# Replacements in a minibinder against a DUF2493 domain-containing protein

The target was a DUF2493 domain-containing protein: MAPFRVVIAGSRQFSDFGLLCERLDALLANKLAQGFEVVVLSGACRGADALGERYAQERGFAVERFPAEWAAFGRSAGPVRNRSMAQACDAAVVFWDGVSRGTANMVSEAQAAGKPVRVVRV

The starting design was a 71-residue minibinder: QLGKYNFKVIITDKNGKEDYLYFTAEVEAEESGPPSFYDPDTGNTYEFDPSSPGLSLKTYKALVAKQLAKI

In silico complex, binder last:
């Protein structure tokens, strides 16, 4: 069973689990029909990250967490973590309010790594 | 000119709901405006951000199809 590794990320204020489920179910439908094993990559923050982990739990998908390493990287910890997720993933789905700089960085890192990114504006 | 370019696409479904698709692709850029096109099979309309490189409509359609197969 081939893995399909998807980043689910977004703003720390994002709380709409119904929207997240609706969008992720639609986006992953073909991958699941093709027999892929979905693995959710999470930055382990509150908000969209936490809801993405909940989504994985409810659907029986594995979760891989990428917590920021503040002691090692200081204020670069978030961007370094996002780069690691981008390199590890097959695609990213991002719930972005249009202003969060951390969320914008996730999009930029995934795009730089040559990975497709779906952005749901919220 | 052959190069690696960033793309941003607005995807509007049949109900008017919008998503954005970001990707990078290596293409031979031309001088043309970014297109908008409709796919009757899905009911989606695709609009490329004005910052996108100029390409033929056929190439834009192929790029979108390739990226949609990924996510």
């Amino acid at each position: 069973m081939a893995p399909f590794r998807v980043v689910i990320a977004g703003s720390r204020q994002f709380s709409d689990f119904g929207l997240l489920c609706e969008r992720l179910d639609a986006l992953l439908a073909n991958k699941l029909a093709q027999g892929f094993e979905v693995v959710v990559l999470s930055g382990a923050c509150r908000g969209a990250d936490a809801l993405g982990e909940r989504y994985a739990q409810e659907r029986g998908f594995a979760v891989e967490r990428f917590p920021a390493e503040w002691a090692a990287f200081g204020r670069s910890a978030g961007p370094v973590r996002n780069r690691s997720m981008a390199q590890a993933c097959d695609a990213a789905v991002v719930f972005w309010d249009g202003v969060s700089r951390g969320t914008a960085n996730m999009v930029s890192e995934a795009q730089a790594a040559g990975k497709p990114v779906r952005v749901v504006r919220v | 000119q052959l190069g690696k370019y960033n793309f941003k696409v607005i995807i509007t479904d049949k109900n008017g709901k919008e998503d954005y698709l970001y990707f990078t692709a290596e293409v031979e850029a031309e001088e043309s405006g970014p297109p908008s096109f409709y796919d009757p099979d899905t009911g989606n309309t695709y609009e490329f951000d004005p910052s996108s490189p100029g390409l033929s409509l056929k190439t834009y359609k192929a790029l979108v199809a390739k990226q949609l197969a990924k996510i």

Every structure here was computed, so each effect on binding is a prediction rather than a measurement.

1. A to V at position 29 is worth a look, because it left predicted binding about the same. This binder loop residue made no steady contact with the target as alanine or as the larger valine. The starting design remained the running best.

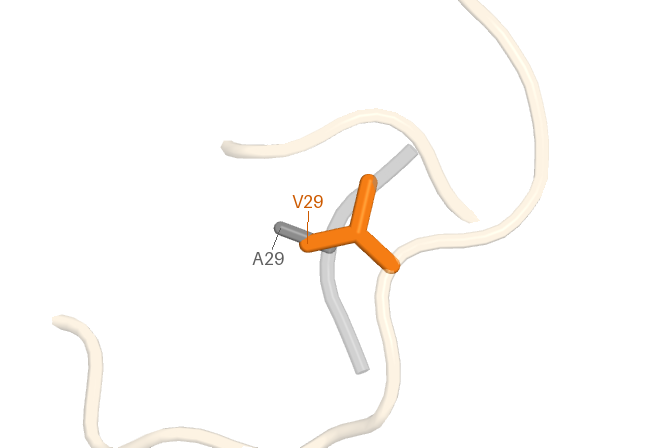
A to V at position 29, with the old side chain gray and the new one orange; target residues, blue in close-ups, are too distant to appear here. Only one of the repeated predictions is pictured each time, with dashes for its possible hydrogen bonds; the text follows the consensus of the predictions, so the two can differ.

2. When I to F at position 11 was applied, predicted binding went down. In the binder's first strand, both side chains rested against target R118, so the contacts did not explain the loss. The rigid ring may have fitted less comfortably, and isoleucine stayed.

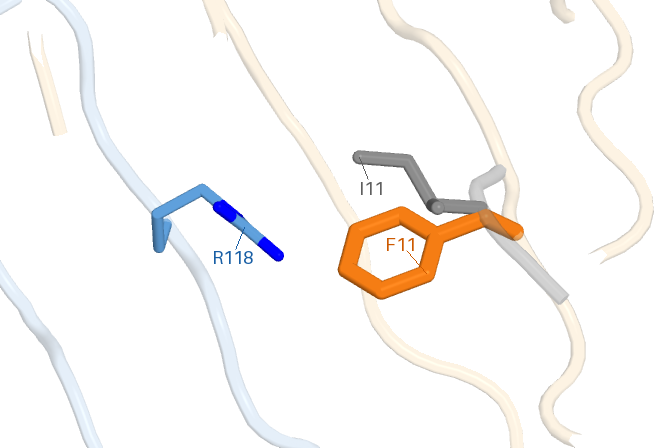
I to F at position 11, beside target R118.

3. Consider K to F at position 70: it was predicted to bind more loosely than the running best. At the end of the binder's helix, lysine had leaned on target P116. Phenylalanine also reached target F4 and K31, with a backbone hydrogen bond to K31, but binder F7, F23 and T24 lost their hydrogen bonds to target Q111. The local gain may have come at the expense of the strands' fit.

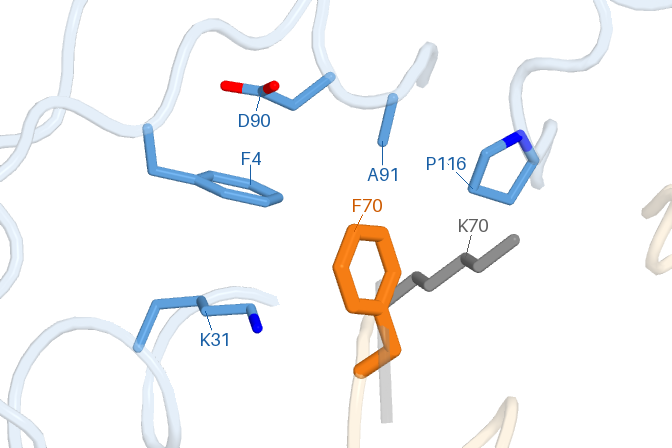
K to F at position 70, with target F4, K31 and P116.

4. With D to Y at position 19, the binder was expected to bind far less avidly. Aspartate, in the binder's second strand, had formed salt bridges with target R23 and R118, whereas the variant could not be placed reliably on the target. A negative charge between those arginines probably mattered, and bulky, neutral tyrosine could not supply it.

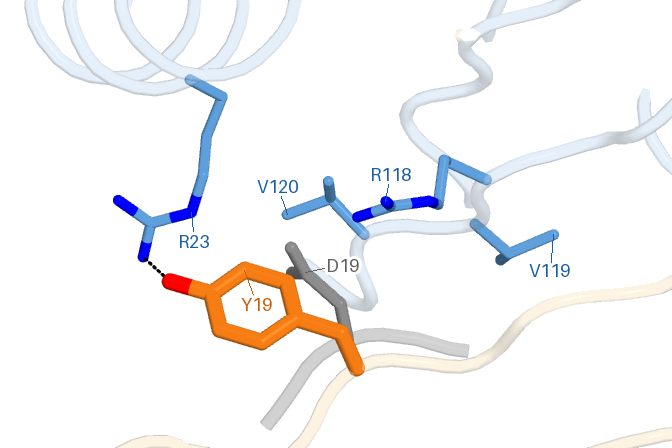
D to Y at position 19, with target R23, R118 and V120.

5. N to T at position 6, D to W at 19, F to M at 23 and K to I at 70 were computed together against the running best, and the outcome was strongly negative. Binder N6 and F23, both in strands, had touched target Q111, and binder K70 had touched target P116. No dependable binding arrangement emerged. Removing the charge at 19 was again a plausible cause, though this variant did not isolate it.

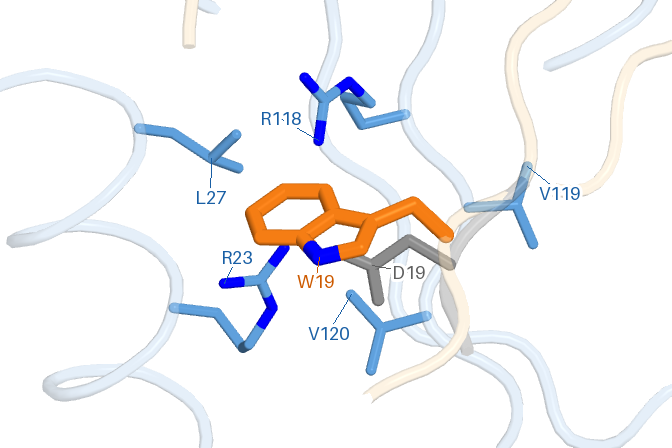
D to W at position 19, laid onto the earlier design's pose, with target R23, L27 and R118.

6. When K to L at position 4, E to P at 26, Y to K at 60 and K to N at 70 were made, predicted binding improved. Strand positions 4 and 26 and helix position 60 had no steady target contact before or after. Binder N70 kept the contact with target P116, added target F4 and hydrogen-bonded to target K31. A neutral amide may have suited that lysine better than another positive charge did, but the credit could not be divided. All four replacements were carried forward.

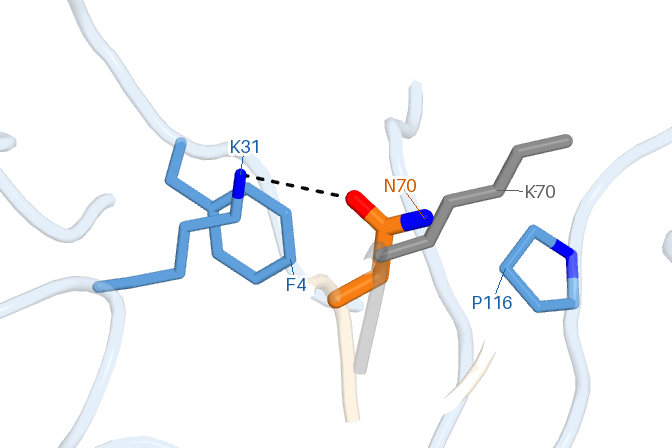
K to N at position 70, with target F4, K31 and P116.

7. A to D at position 69 deserves a look, because it improved predicted binding. Alanine, in the binder's helix, had only grazed target N30 and K31. Aspartate formed a salt bridge with target K31 and a hydrogen bond to target Q34, apparently giving these polar helix residues a partner that a methyl group could not be. This variant became the running best.

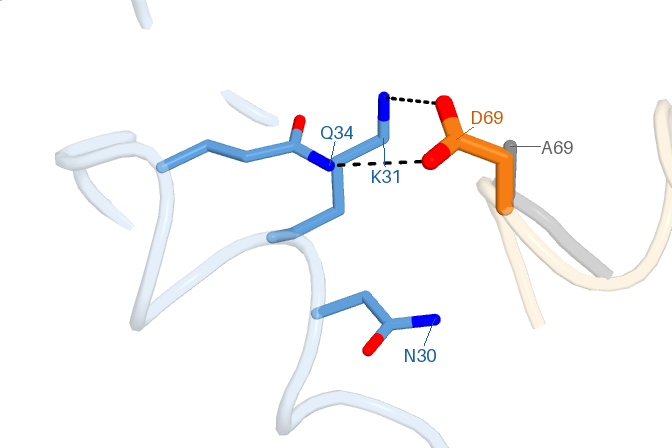
A to D at position 69, with target N30, K31 and Q34.

8. When I to L at position 11, E to A at 18, Y to R at 22 and I to F at 71 were applied, predicted binding fell sharply. Strand residues 11 and 18 had only brushed the target. Binder Y22, however, had lain against target V107, Q111, V117 and V119, and the binder's terminal I71 had nestled among target F4, A91, P116, V117 and R118. The variant had no trustworthy placement. Charge on the first largely nonpolar patch, or crowding in the second, could have been responsible.

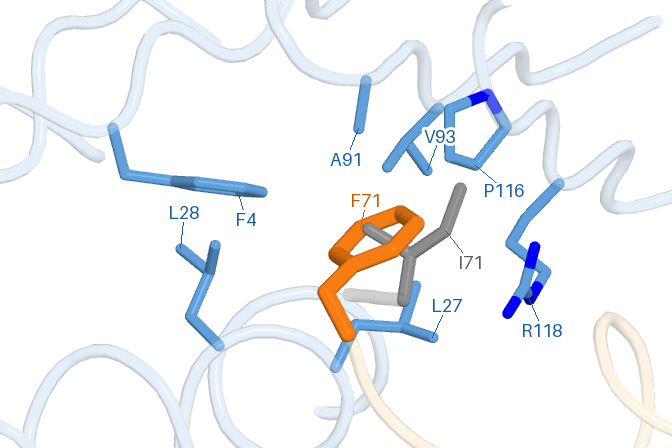
I to F at position 71, with target F4, A91, P116 and R118.

9. Consider Q to E at position 1: its predicted binding was about level with the running best. Neither residue at the binder's first position held a target contact, so the new charge had no evident partner. Glutamine stayed.

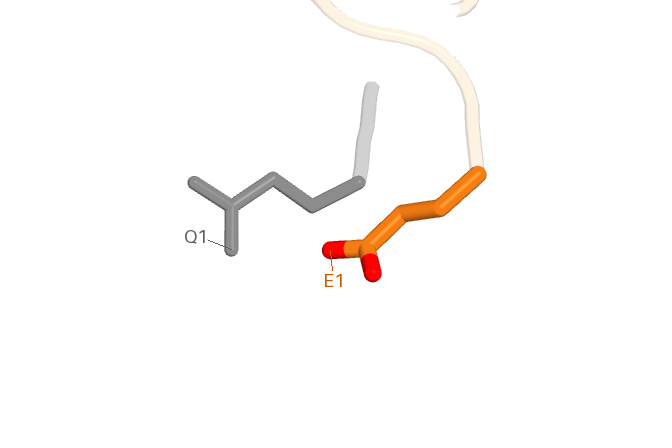
Q to E at position 1, with no target residue near enough to draw.

10. With P to N at position 35, the binder was expected to bind much as before. Asparagine allows a backbone more freedom than proline, but this loop position engaged the target in neither form. The replacement was not kept.

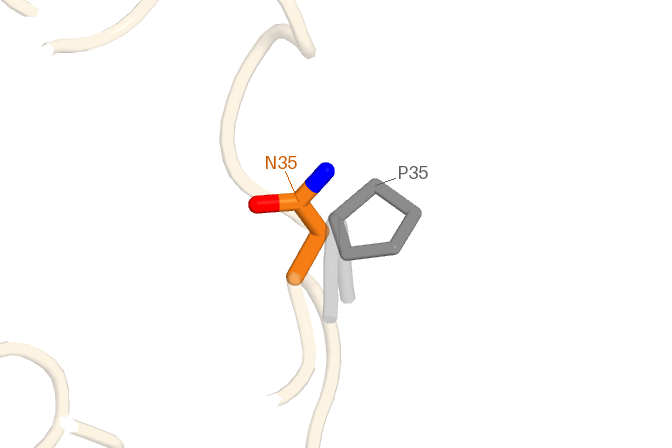
P to N at position 35, with no target residue within drawing range.

11. G to K at position 3 was computed against the running best, and the outcome was positive for binding. Neither residue touched the target steadily, and binder N70 lost its packing against target K31, so the contacts did not explain the gain. Replacing flexible glycine may have steadied the binder's first strand. Lysine was carried forward.

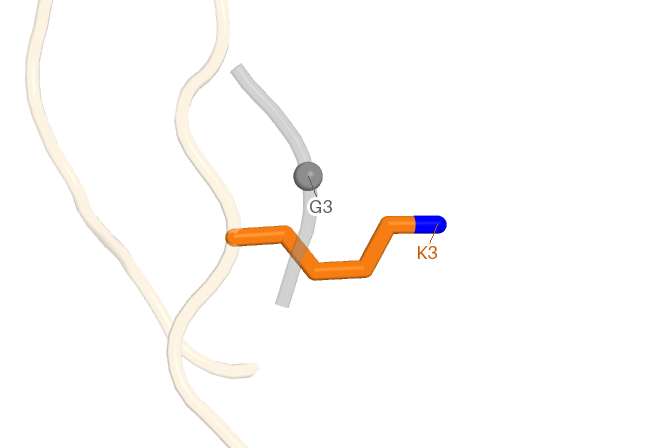
G to K at position 3, with no target residue close enough to show.

12. When L to F at position 68 was made, predicted binding was compromised. Leucine, in the binder's helix, had made a backbone hydrogen bond to target N30; phenylalanine instead pressed against target L27 and A91. Other contacts appeared, including a salt bridge from binder D13 to target R23. However, binder Y20 and Y22 lost packing against target V119 and V117, respectively, and binder D69 lost its bond to target Q34. Accommodating the ring seemed to have shifted the binder unfavorably.

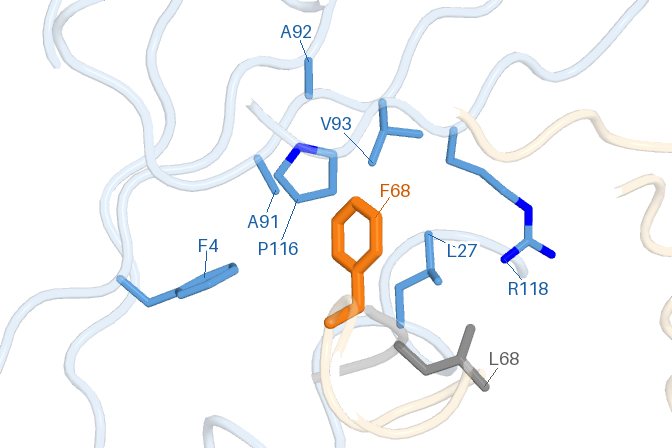
L to F at position 68, with the old binder laid onto the new pose, near target L27, A91 and V93.

13. L to M at position 68 merits a look, because it impaired predicted binding. The backbone bond to target N30 survived, but binder D69 lost its links to target K31 and Q34, and binder N70 came away from target F4. Both replacements at 68 suggested that leucine helped position the end of the helix, and it stayed.

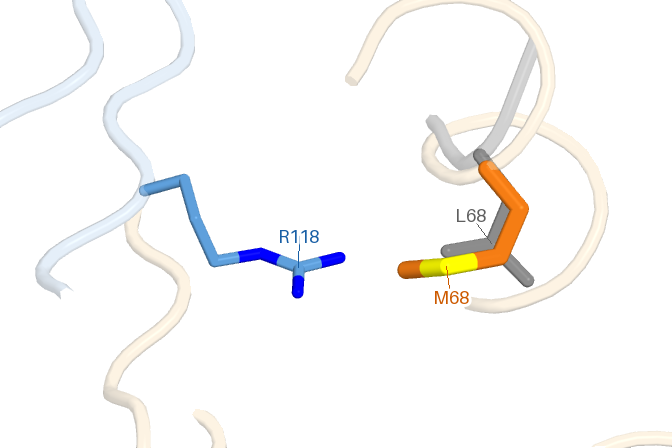
L to M at position 68, with target R118.

14. When K to L at position 17 was applied, predicted binding dropped steeply. Lysine, in the binder's second strand, had no steady target contact, and leucine only skimmed target R23. The contacts left so large a loss unexplained.

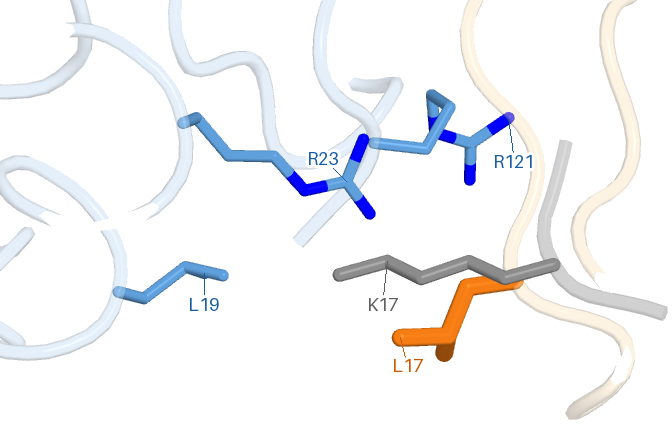
K to L at position 17, with target L19, R23 and R121.

15. Consider D to N at position 69: it was predicted to bind about as well as the running best. The neutral amide gave up the salt bridge to target K31 but kept the hydrogen bond to target Q34. The earlier gain over alanine may therefore have owed more to hydrogen bonding than to charge. Aspartate stayed.

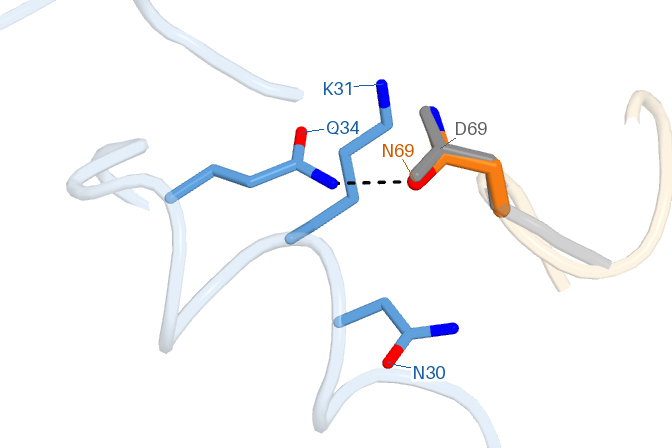
D to N at position 69, with target N30, K31 and Q34.

16. With Y to Q at position 20, F to L at 23, N to L at 70 and I to A at 71, the binder was expected to bind far less avidly. Binder Q20 kept the backbone pairing with target V119 but lost tyrosine's packing against target V119 and R121, while binder L23 scarcely reached target P116. Position 70 traded target F4 and K31 for P116, and alanine at 71 gave up isoleucine's nonpolar contacts. Lost packing in both the strand and the tail probably hurt, although no single replacement could be blamed.

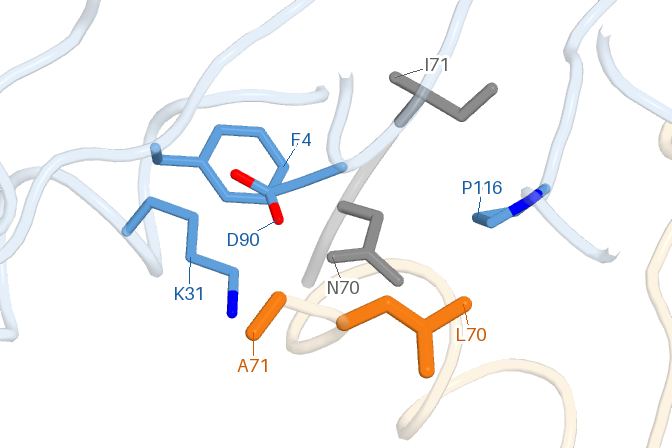
I to A at position 71 and N to L at 70, with the old binder laid onto the new pose, near target F4, K31 and P116.

17. Y to L at position 20, L to V at 21, F to M at 23 and D to W at 69 were computed against the running best, and the outcome was strongly negative. In the strand, binder V21 settled against target R118, but binder L20 kept only its backbone bond to target V119, and position 23 lost target P116. Tryptophan exchanged aspartate's polar bonds for broad packing that included target F4, L27 and V93, while binder N70 and I71 lost target F4. The large ring may have displaced its neighbors, though its effect was not isolated.

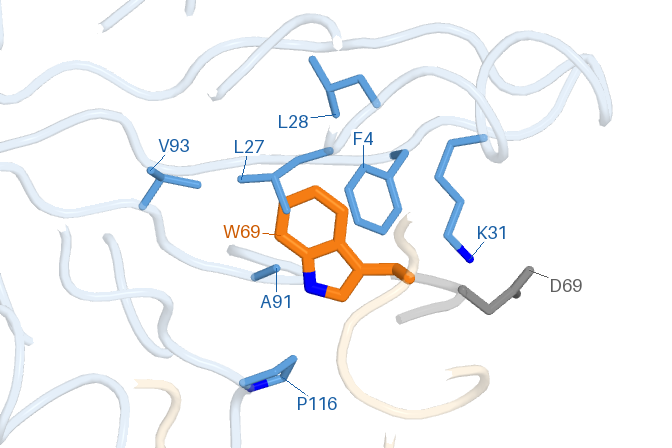
D to W at position 69, with target F4, L27, K31 and V93.

The overall best was variant 11, which was predicted to bind far better than the start and had a confidently modeled interface. It combined the four replacements of variant 6 with A to D at position 69 and G to K at position 3.

Its sequence was: QLKLYNFKVIITDKNGKEDYLYFTAPVEAEESGPPSFYDPDTGNTYEFDPSSPGLSLKTKKALVAKQLDNI

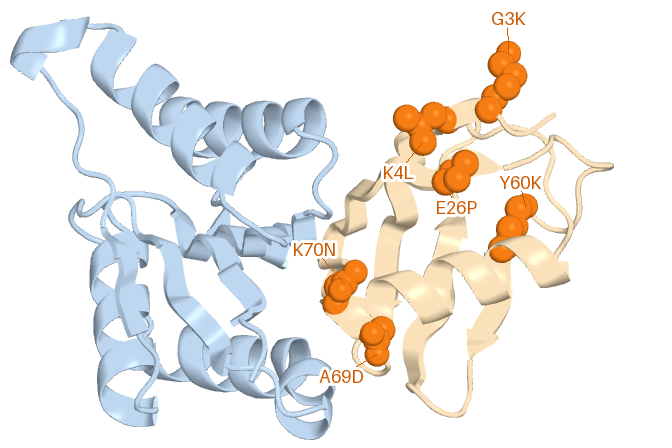
The whole final complex, with the target pale blue, the binder pale orange and side chains that differ from the start as orange spheres.

For this target, the predictions favored a binder strand whose backbone paired with target V119 and V117 through positions 20 and 22. Aromatic side chains at 20, 22 and 23 covered the neighboring surface, although these were only ever replaced in groups. At binder position 19, they favored a small acidic residue between target R23 and R118.

At the end of the binder's helix, they favored leucine at 68, aspartate or asparagine at 69 to hydrogen-bond with target Q34, asparagine at 70 beside target K31, and isoleucine at 71 in the patch around target F4, A91 and P116. They also preferred isoleucine at binder position 11 and lysines at 3 and 17, for reasons the contacts did not reveal. The predictions argued against stripping the strand of its aromatics or its aspartate, and against large rings at positions 68 to 71, where any new packing came with lost contacts elsewhere.